User: What surface does this minibinder cover on the DNA repair protein RadC from Betaproteobacteria?

Target: MAAATLTHPTPANDARRSPSNSPEAHPQAGGGLQLEFALKVVMSDDEILDRARDILARRLRQAETVLDSPSVVRDYLMMHCAELPHEVFGVLWLDARHALIEDERMFRGTLTQTSVYPRELVKAAVLKNAAACIVYHNHPSGSGEPSLADERLTQSLKDALAMIDVRVCDHFIVAGTAKPTSFAERGLL

Starting binder: DDDEFEEMYRLFTSRVKPGIEKYRKKLGMSREEMRRLARRIVREVREENPGLSREDQFADFIVLLARALRRLLERRRRRRRRRRRRRR

Predicted starting complex, target first:
């Protein structure tokens, strides 16, 4: 008497898992494996990258405390920003538990074009009821080195957001496939 | 108008009261000195960009106040360093 009595007919609904008298039922004769392999090969690079971005975004949203997951933040930012042909500046808004509220892109183009205004971050922080944030931008040049302008902007944001009790926890620079540069790790925060 | 000024001042400062107190203590400022600074910043916001929405004006108030407080902190640090060098 086999352990087939473990239960229940497991097979009926999942018996779309090919009927038992089908050579492709479970496991399938070559044809099913080749089709499954072919479907994986047909996924375009863009589809794979989109799926990876979705996975990384989900991991970031599911993190109980974003600050305890720096590799999750770095992976997310690399996947979403590294290949952009222009500079973006963005903010990860965090609640009082440092869980992610929202990733907000606030600028496209060069940072020296003065389209990153501290007052816009102040407005956004109030509207989102944020308690903290991580700011980021990419360097299409591929250099992860902070500029003096980056340091000055970061200080201005820290000063302004501190007035409304919003902490700037870090600033990341994304540059190609290199590990994103952290202002906090550099002692620049 | 003075009534709008007082309303704006009250609204803006109430929303940032914890940050104001933190900086005030750090700078060794009296509450009166901080109040004078905040009133000056409200006036500056009204004069420089009168067409902005109240929300934009509040955000500008935050940025300008924080900037002024940072400059005061830096001046105190420079004065302390000069005094320590003279006492050598």
């Amino acid at each position: 008497m086999a352990a087939a009595t473990l239960t229940h007919p497991t097979p009926a609904n999942d018996a779309r898992r090919s009927p038992s008298n089908s050579p492709e039922a479970h496991p399938q004769a070559g044809g099913g494996l080749q089709l499954e392999f072919a479907l994986k090969v047909v996924m375009s690079d863009d589809e794979i990258l989109d799926r990876a971005r979705d996975i990384l975004a989900r991991r970031l949203r599911q993190a109980e405390t974003v600050l305890d997951s720096p590799s999750v933040v770095r992976d997310y930012l690399m996947m979403h920003c590294a290949e952009l042909p222009h500079e973006v500046f963005g903010v990860l808004w965090l609640d009082a538990r440092h869980a992610l509220i929202e990733d907000e892109r606030m600028f496209r183009g060069t940072l020296t074009q003065t389209s990153v205004y501290p007052r816009e971050l102040v407005k956004a922080a109030v509207l989102k009821n944020a308690a903290a944030c991580i700011v980021y931008h990419n360097h299409p040049s591929g250099s992860g080195e902070p500029s003096l302008a980056d340091e000055r902007l970061t200080q201005s944001l820290k000063d302004a957001l501190a007035m409304i009790d919003v902490r700037v926890c870090d600033h990341f620079i994304v540059a190609g496939t290199a590990k994103p540069t952290s202002f906090a790790e550099r002692g620049l925060l | 108008d003075d009534d709008e000024f007082e309303e704006m001042y009250r609204l803006f400062t109430s929303r940032v009261k914890p940050g104001i107190e933190k900086y005030r203590k750090k700078l060794g400022m009296s509450r009166e000195e901080m109040r004078r600074l905040a009133r000056r910043i409200v006036r500056e916001v009204r004069e420089e960009n009168p067409g902005l929405s109240r929300e934009d004006q509040f955000a500008d108030f935050i940025v300008l106040l924080a900037r002024a407080l940072r400059r005061l902190l830096e001046r105190r640090r420079r004065r302390r360093r000069r005094r320590r060098r003279r006492r050598r």

Advisor: It covers two helical stretches of RadC. One presents P118, V122 and the positively charged R119 and K123; the other presents D159 and M163. The binder's helix 3 lies across both, with D56, D60 and R70 forming salt bridges, and its helix 1 adds Y23 against M163. All structures and outcomes here are computed predictions, not laboratory measurements.

User: Call the best design so far the reference. Would D56F with F58I tighten or loosen its grip?

Advisor: Loosen it greatly, by prediction, leaving no reliable placement. Phenylalanine cannot keep the salt bridge from D56 to the target's K123, while F58 has no stable contact to lose. Either swap in helix 3 could be responsible.

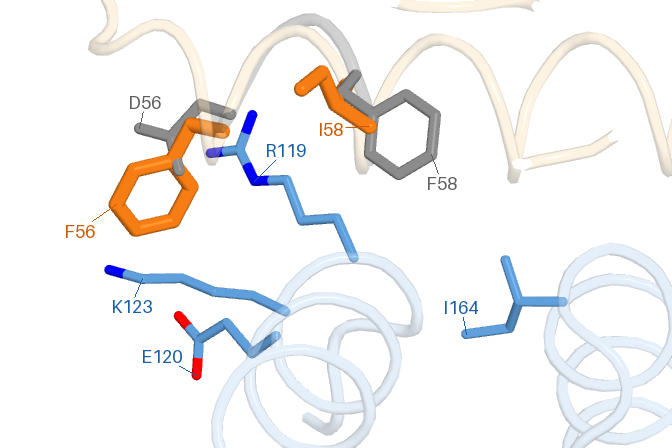
D56F and F58I near the target's R119, E120, K123 and I164, with old side chains gray, new ones orange and target residues blue. Throughout, dashed lines are the polar contacts of just the one model drawn; the text follows the consensus of the predictions, so the two can differ.

User: Does the G19W mutant hold on more tightly?

Advisor: Seemingly not; its predicted grip loosens sharply. G19, in helix 1, only grazes the target's M163. With tryptophan the binder finds no dependable position, perhaps because the large ring does not fit there.

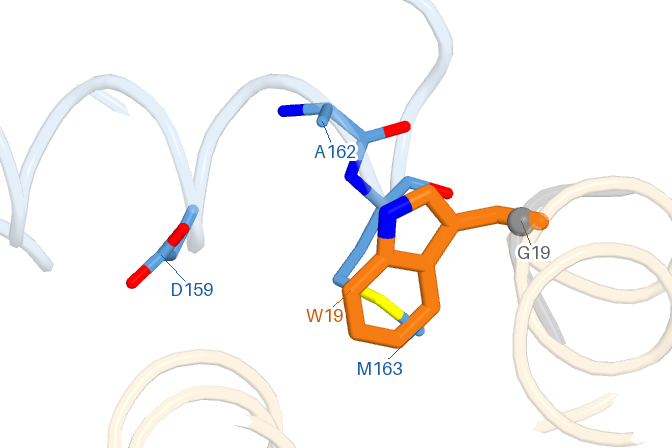
G19W overlaid on the reference pose, near the target's D159, A162 and M163.

User: Does A66N tend to improve or spoil binding?

Advisor: It is predicted to spoil it badly. A66, in helix 3, nestles against the target's D159 and M163. Asparagine is larger and polar and may crowd that spot; the mutant's placement becomes uncertain.

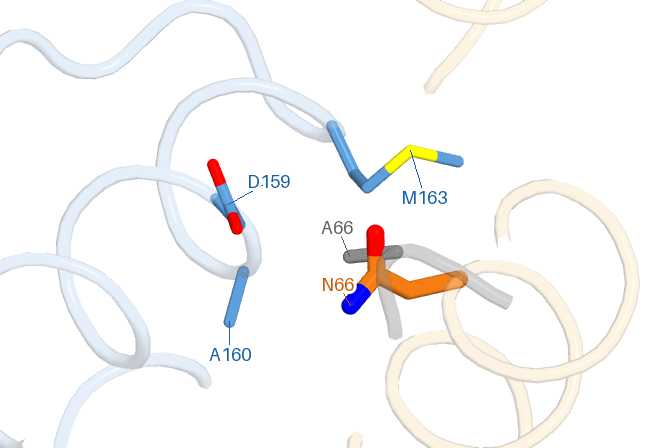
A66N beside the target's D159, A160 and M163.

User: What would you anticipate from F58D alone?

Advisor: A large decline in predicted binding, although the binder's K22 gains a salt bridge to the target's D165. Neither residue at 58 contacts RadC consistently, so the contacts leave this unexplained. Replacing an aromatic ring with a charge may unsettle the binder's own fold.

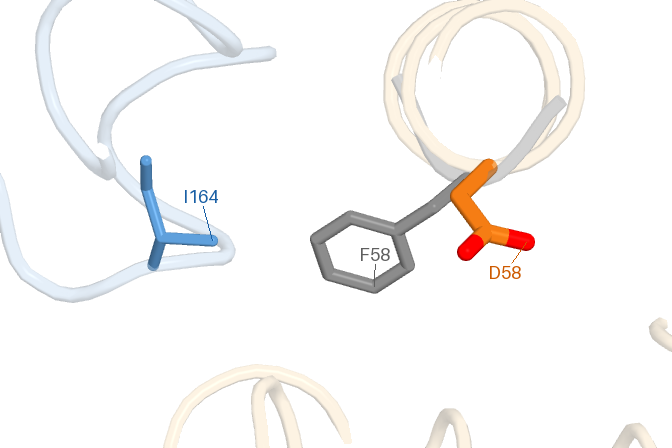
F58D near the target's I164.

User: Does L65R make a better or a worse binder?

Advisor: A worse one, as modelled. Arginine keeps this helix 3 position against the target's M163, while the binder's M8 and L11 gain contact with V126, and its I20 with M163. Those gains do not explain a decline, but a charge beside the nonpolar methionine may be costly.

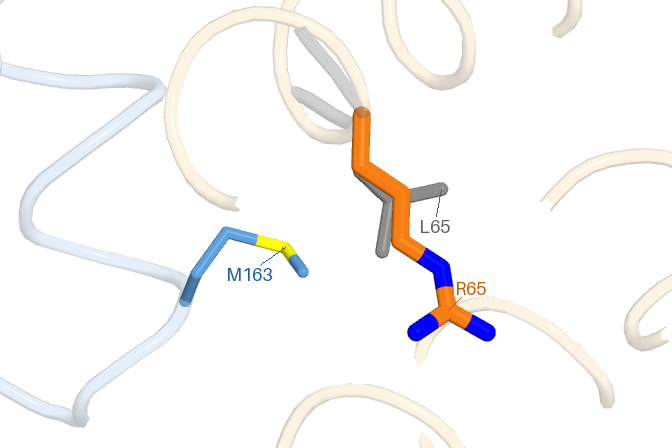
L65R beside the target's M163.

User: How does E55Y with V63A fare against the reference?

Advisor: Far worse in the prediction, with no trustworthy arrangement. In helix 3, E55 only brushes the target's K123, whereas V63 rests on P118 and R119. Alanine would fill less of that space, but the tyrosine could also be at fault.

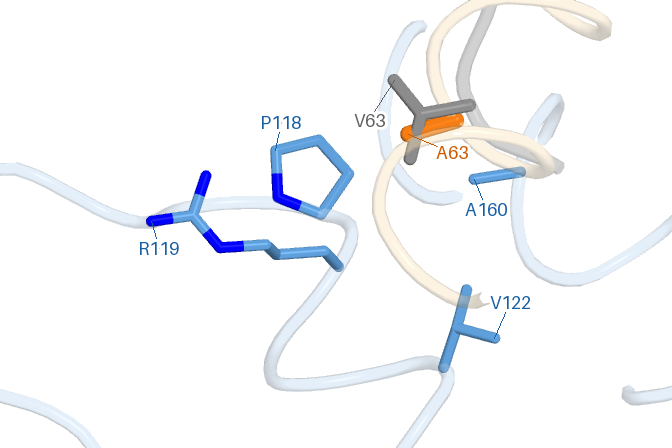
V63A near the target's P118, R119, V122 and A160.

User: Would R36E with R82G tighten or loosen the grip?

Advisor: Neither, likely. Position 36 in helix 2 and position 82 in helix 3 have no lasting contact with RadC before or after, which may explain the tolerance. The binder's V63 loses touch with the target's R119, and the reference stays as it is.

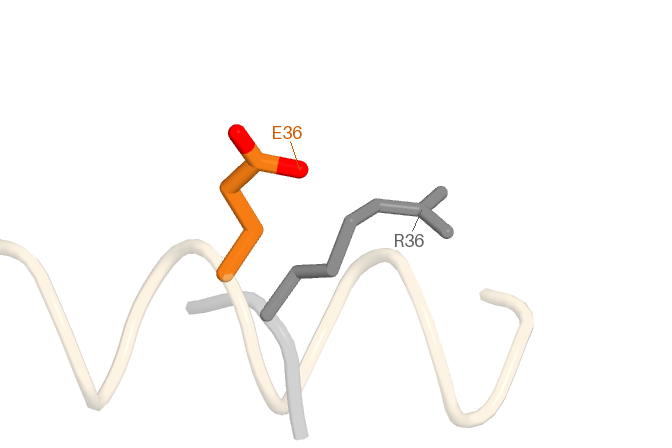
R36E, with no target residue close enough to draw.

User: Does the mutant with V63I and A66R hold on more tightly?

Advisor: Seemingly not; its modelled grip is much looser and its position unclear. Both swaps enlarge side chains that already touch RadC, V63 at P118 and R119, and A66 at D159 and M163. Arginine could in principle pair with D159, but there may be too little room for one or both newcomers.

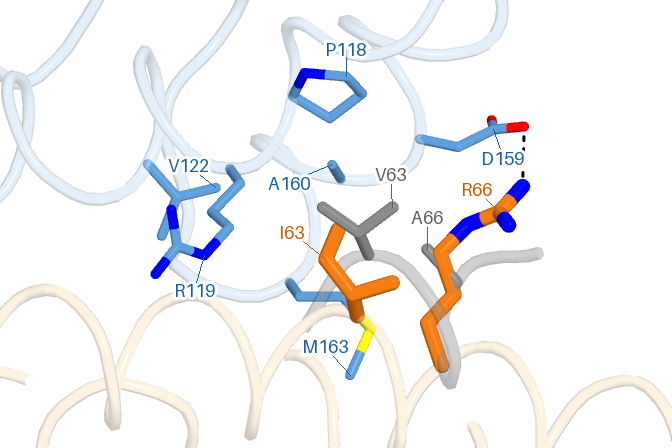
A66R and V63I among the target's P118, R119, V122, D159, A160 and M163.

User: Does L65H improve or spoil binding?

Advisor: It improves predicted binding, and this mutant becomes the reference. Histidine keeps leucine's contact with the target's M163, which the binder's I20 now also touches. Arginine brought that same I20 contact, so the difference may lie in histidine's compact, mostly uncharged ring.

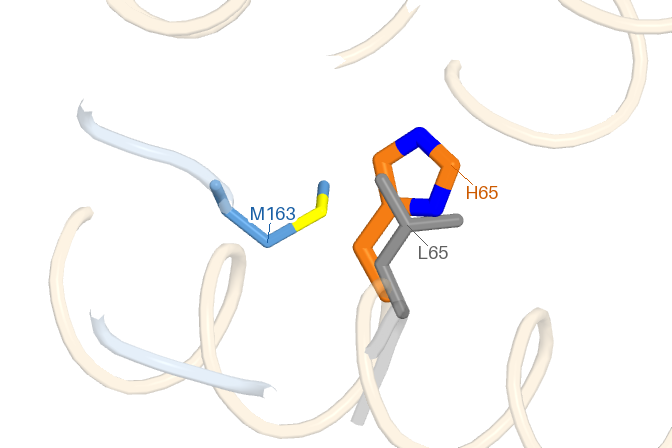
L65H beside the target's M163.

User: What do you expect from G19N with L52E?

Advisor: A large improvement in computed binding, so both carry forward. Where glycine only skims the target's A162 and D165, N19 lies against M163 and hydrogen-bonds to its backbone and to D165. In the binder's loop, E52 turns leucine's faint contact with the target's R119 into a salt bridge, and D56 now pairs with R119 too.

The binder's I20 and A66 lose contact with M163, and Y23 loses a hydrogen bond to D159. The new polar pairings plausibly outweigh this, though neither swap can claim the gain alone.

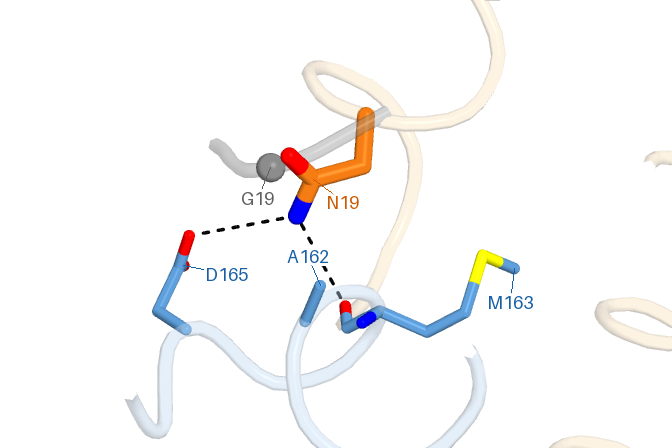
G19N near the target's A162, M163 and D165.

User: Is the binder better or worse with R70L?

Advisor: Much worse, by prediction. R70, in helix 3, forms a salt bridge with the target's D159, which leucine cannot do. The binder adopts a different pose, with L70 against the target's L49, M79 and E83, suggesting that the bridge helps hold it in place.

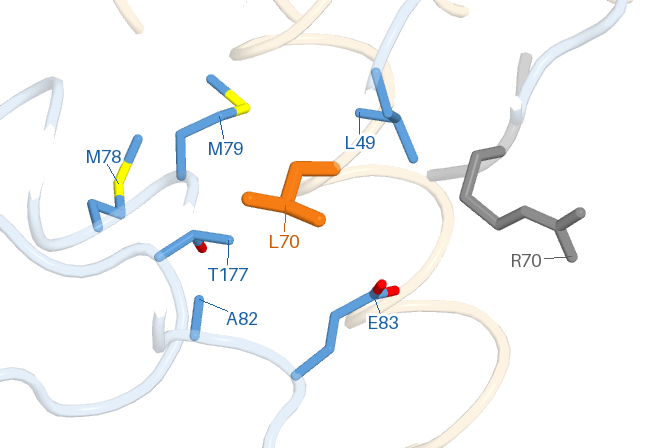
R70L with the reference overlaid on the mutant's pose, near the target's L49, M78, M79, A82, E83 and T177.

User: How does E52K compare with the reference?

Advisor: It is predicted to fare worse. The salt bridge to the target's R119 gives way to two positive charges close together. The binder's D56 also loses its bridge to R119 and sits near the like-charged E120. Although I20 and A66 regain M163, the result suggests this loop position suits a negative charge.

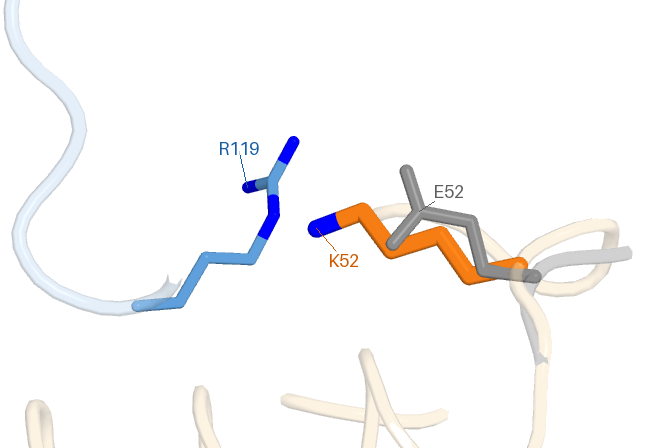
E52K with the reference overlaid on the mutant's pose, beside the target's R119.

User: Would Y23F, A59L and A66S together tighten or loosen the grip?

Advisor: Loosen it considerably, as modelled. F23 still touches the target's M163, L59 keeps alanine's contacts with R119, V122 and K123, and S66 trades A160 for M163 while staying by D159. However, the binder's D56 loses its bridge to K123, and F58 loses contact with I164. The bulkier leucine may nudge helix 3 away, but the swaps cannot be separated.

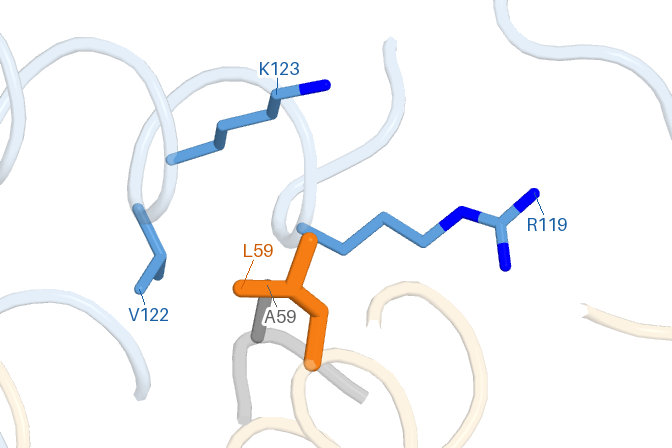
A59L against the target's R119, V122 and K123.

User: Does the mutant with V16A, I20F and V63A hold on more tightly?

Advisor: Seemingly not; its predicted grip is far weaker, with no settled placement. In helix 1, V16 rests on the target's M163 and I20 just reaches it, so one swap trims a contact while the other adds bulk nearby. V63A again shrinks the side chain at P118 and R119, which makes it a suspect, though it never appears alone.

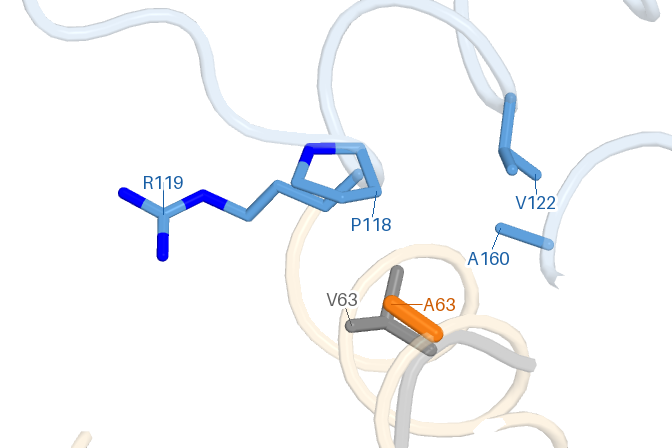
V63A near the target's P118, R119, V122 and A160.

User: Do M8K, I20K and E55L together improve or spoil binding?

Advisor: They improve it in the prediction, and all join the reference. Unlike methionine, K8 in helix 1 engages RadC, touching L127 and N129 and hydrogen-bonding to the L127 backbone. K20 makes fuller contact with M163 than isoleucine does. L55 lies against K123, V126 and L127, where glutamate only skirts K123.

The binder's F5 also reaches L127 and its F12 reaches A125 and V126, while V16 leaves M163. Wider coverage of this largely nonpolar patch probably helps, with the credit undivided among the swaps.

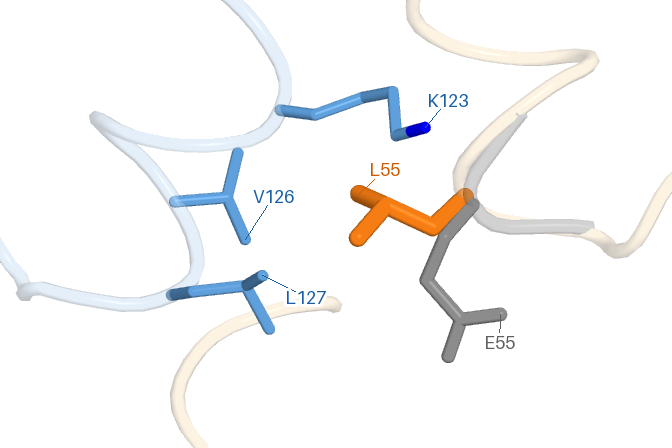
E55L beside the target's K123, V126 and L127.

User: What would you anticipate from K8M, N19P and L55D?

Advisor: A decline in modelled binding. M8 gives up lysine's contacts, P19 lacks the amide that hydrogen-bonds to the target's A162, M163 and D165, and D55 retains only a faint contact with K123. The binder's F5 loses L127, and F12 loses A125 and V126. Its K17 gains a backbone hydrogen bond to M163 and a salt bridge to D165, apparently too little to compensate.

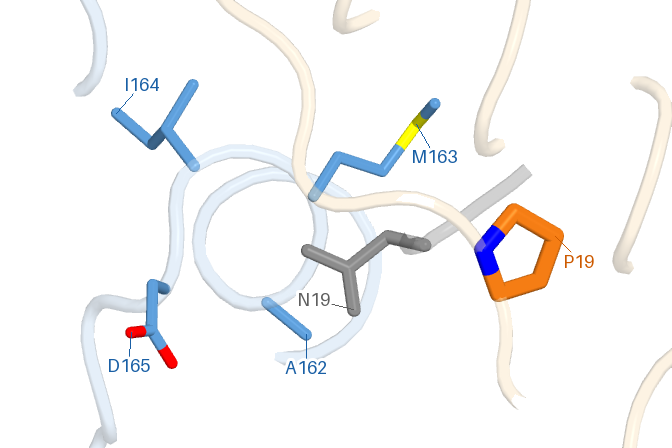
N19P near the target's A162, M163, I164 and D165.

User: Do R15H, N19D and A66Q make a better or a worse binder?

Advisor: A far worse one by prediction, with no credible pose. R15, in helix 1, hydrogen-bonds to the target's I164 backbone, which the shorter histidine may not reach. Aspartate at 19 cannot donate asparagine's hydrogen bonds and could repel the target's D165. Glutamine at 66 adds bulk beside D159. Any of these could contribute.

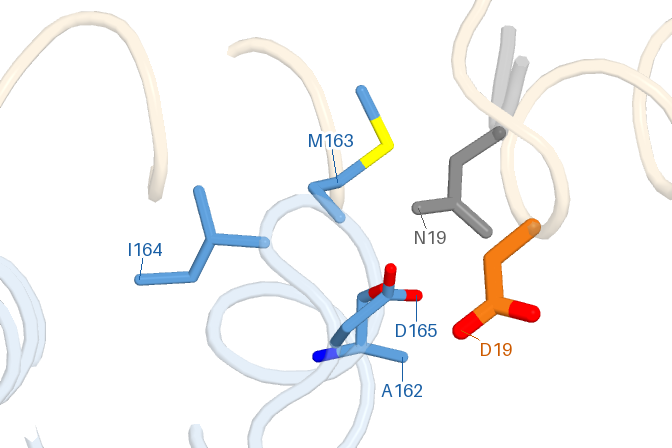
N19D overlaid on the reference pose, near the target's A162, M163, I164 and D165.

User: How does F12Y fare against the reference?

Advisor: It is predicted to fare far worse, and its location on RadC becomes doubtful. F12, in helix 1, sits among the target's A125, V126, N129 and I164. Tyrosine adds only a hydroxyl, so this mostly nonpolar site probably lacks either room or a hydrogen-bond partner for it.

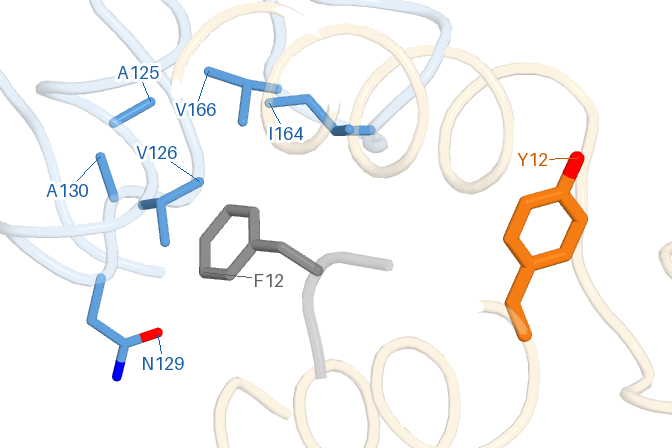
F12Y overlaid on the reference pose, among the target's A125, V126, N129, A130, I164 and V166.

User: Which design is best overall?

Advisor: The one carrying M8K, G19N, I20K, L52E, E55L and L65H. Its predicted binding is far better than the starting binder's, and its interface is modelled with confidence.

Final binder: DDDEFEEKYRLFTSRVKPNKEKYRKKLGMSREEMRRLARRIVREVREENPGESRLDQFADFIVLHARALRRLLERRRRRRRRRRRRRR

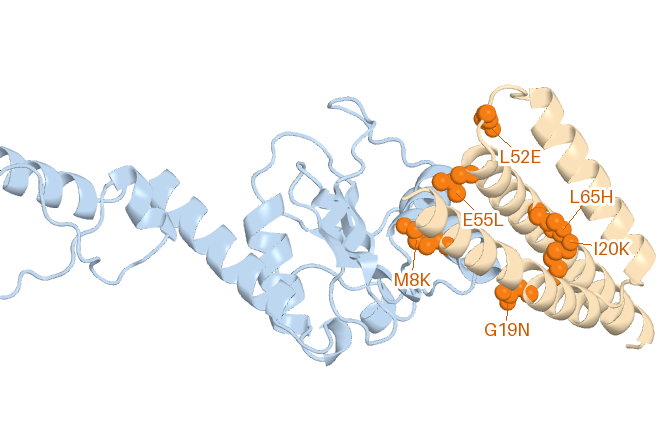
The final complex, with the target pale blue, the binder pale orange and side chains that differ from the start as orange spheres.

User: What does this target want from a binder?

Advisor: The predictions favor matched charges around a close-fitting nonpolar center. The binder's acidic E52, D56 and D60 face the target's R119, with D56 also pairing with K123, while its basic R70 meets D159.

Between them, they favor the binder's small A59 and A66 and its branched I62 and V63, covering the target's P118, V122 and neighboring residues. The binder's F5, F12 and L55 cover the patch from A125 to L127, its F58 meets I164, and its K20, Y23 and L69 surround M163. Hydrogen-bond donors at K8, R15 and N19 suit the target's exposed backbone, and histidine is preferred at 65. Several of these preferences rest on combined swaps or on contacts alone.

The single swaps argue against a hydroxyl on F12, a bulky ring at 19, a positive charge at 52 or 65, an acid at 58, a larger polar side chain at 66, and losing the arginine at 70.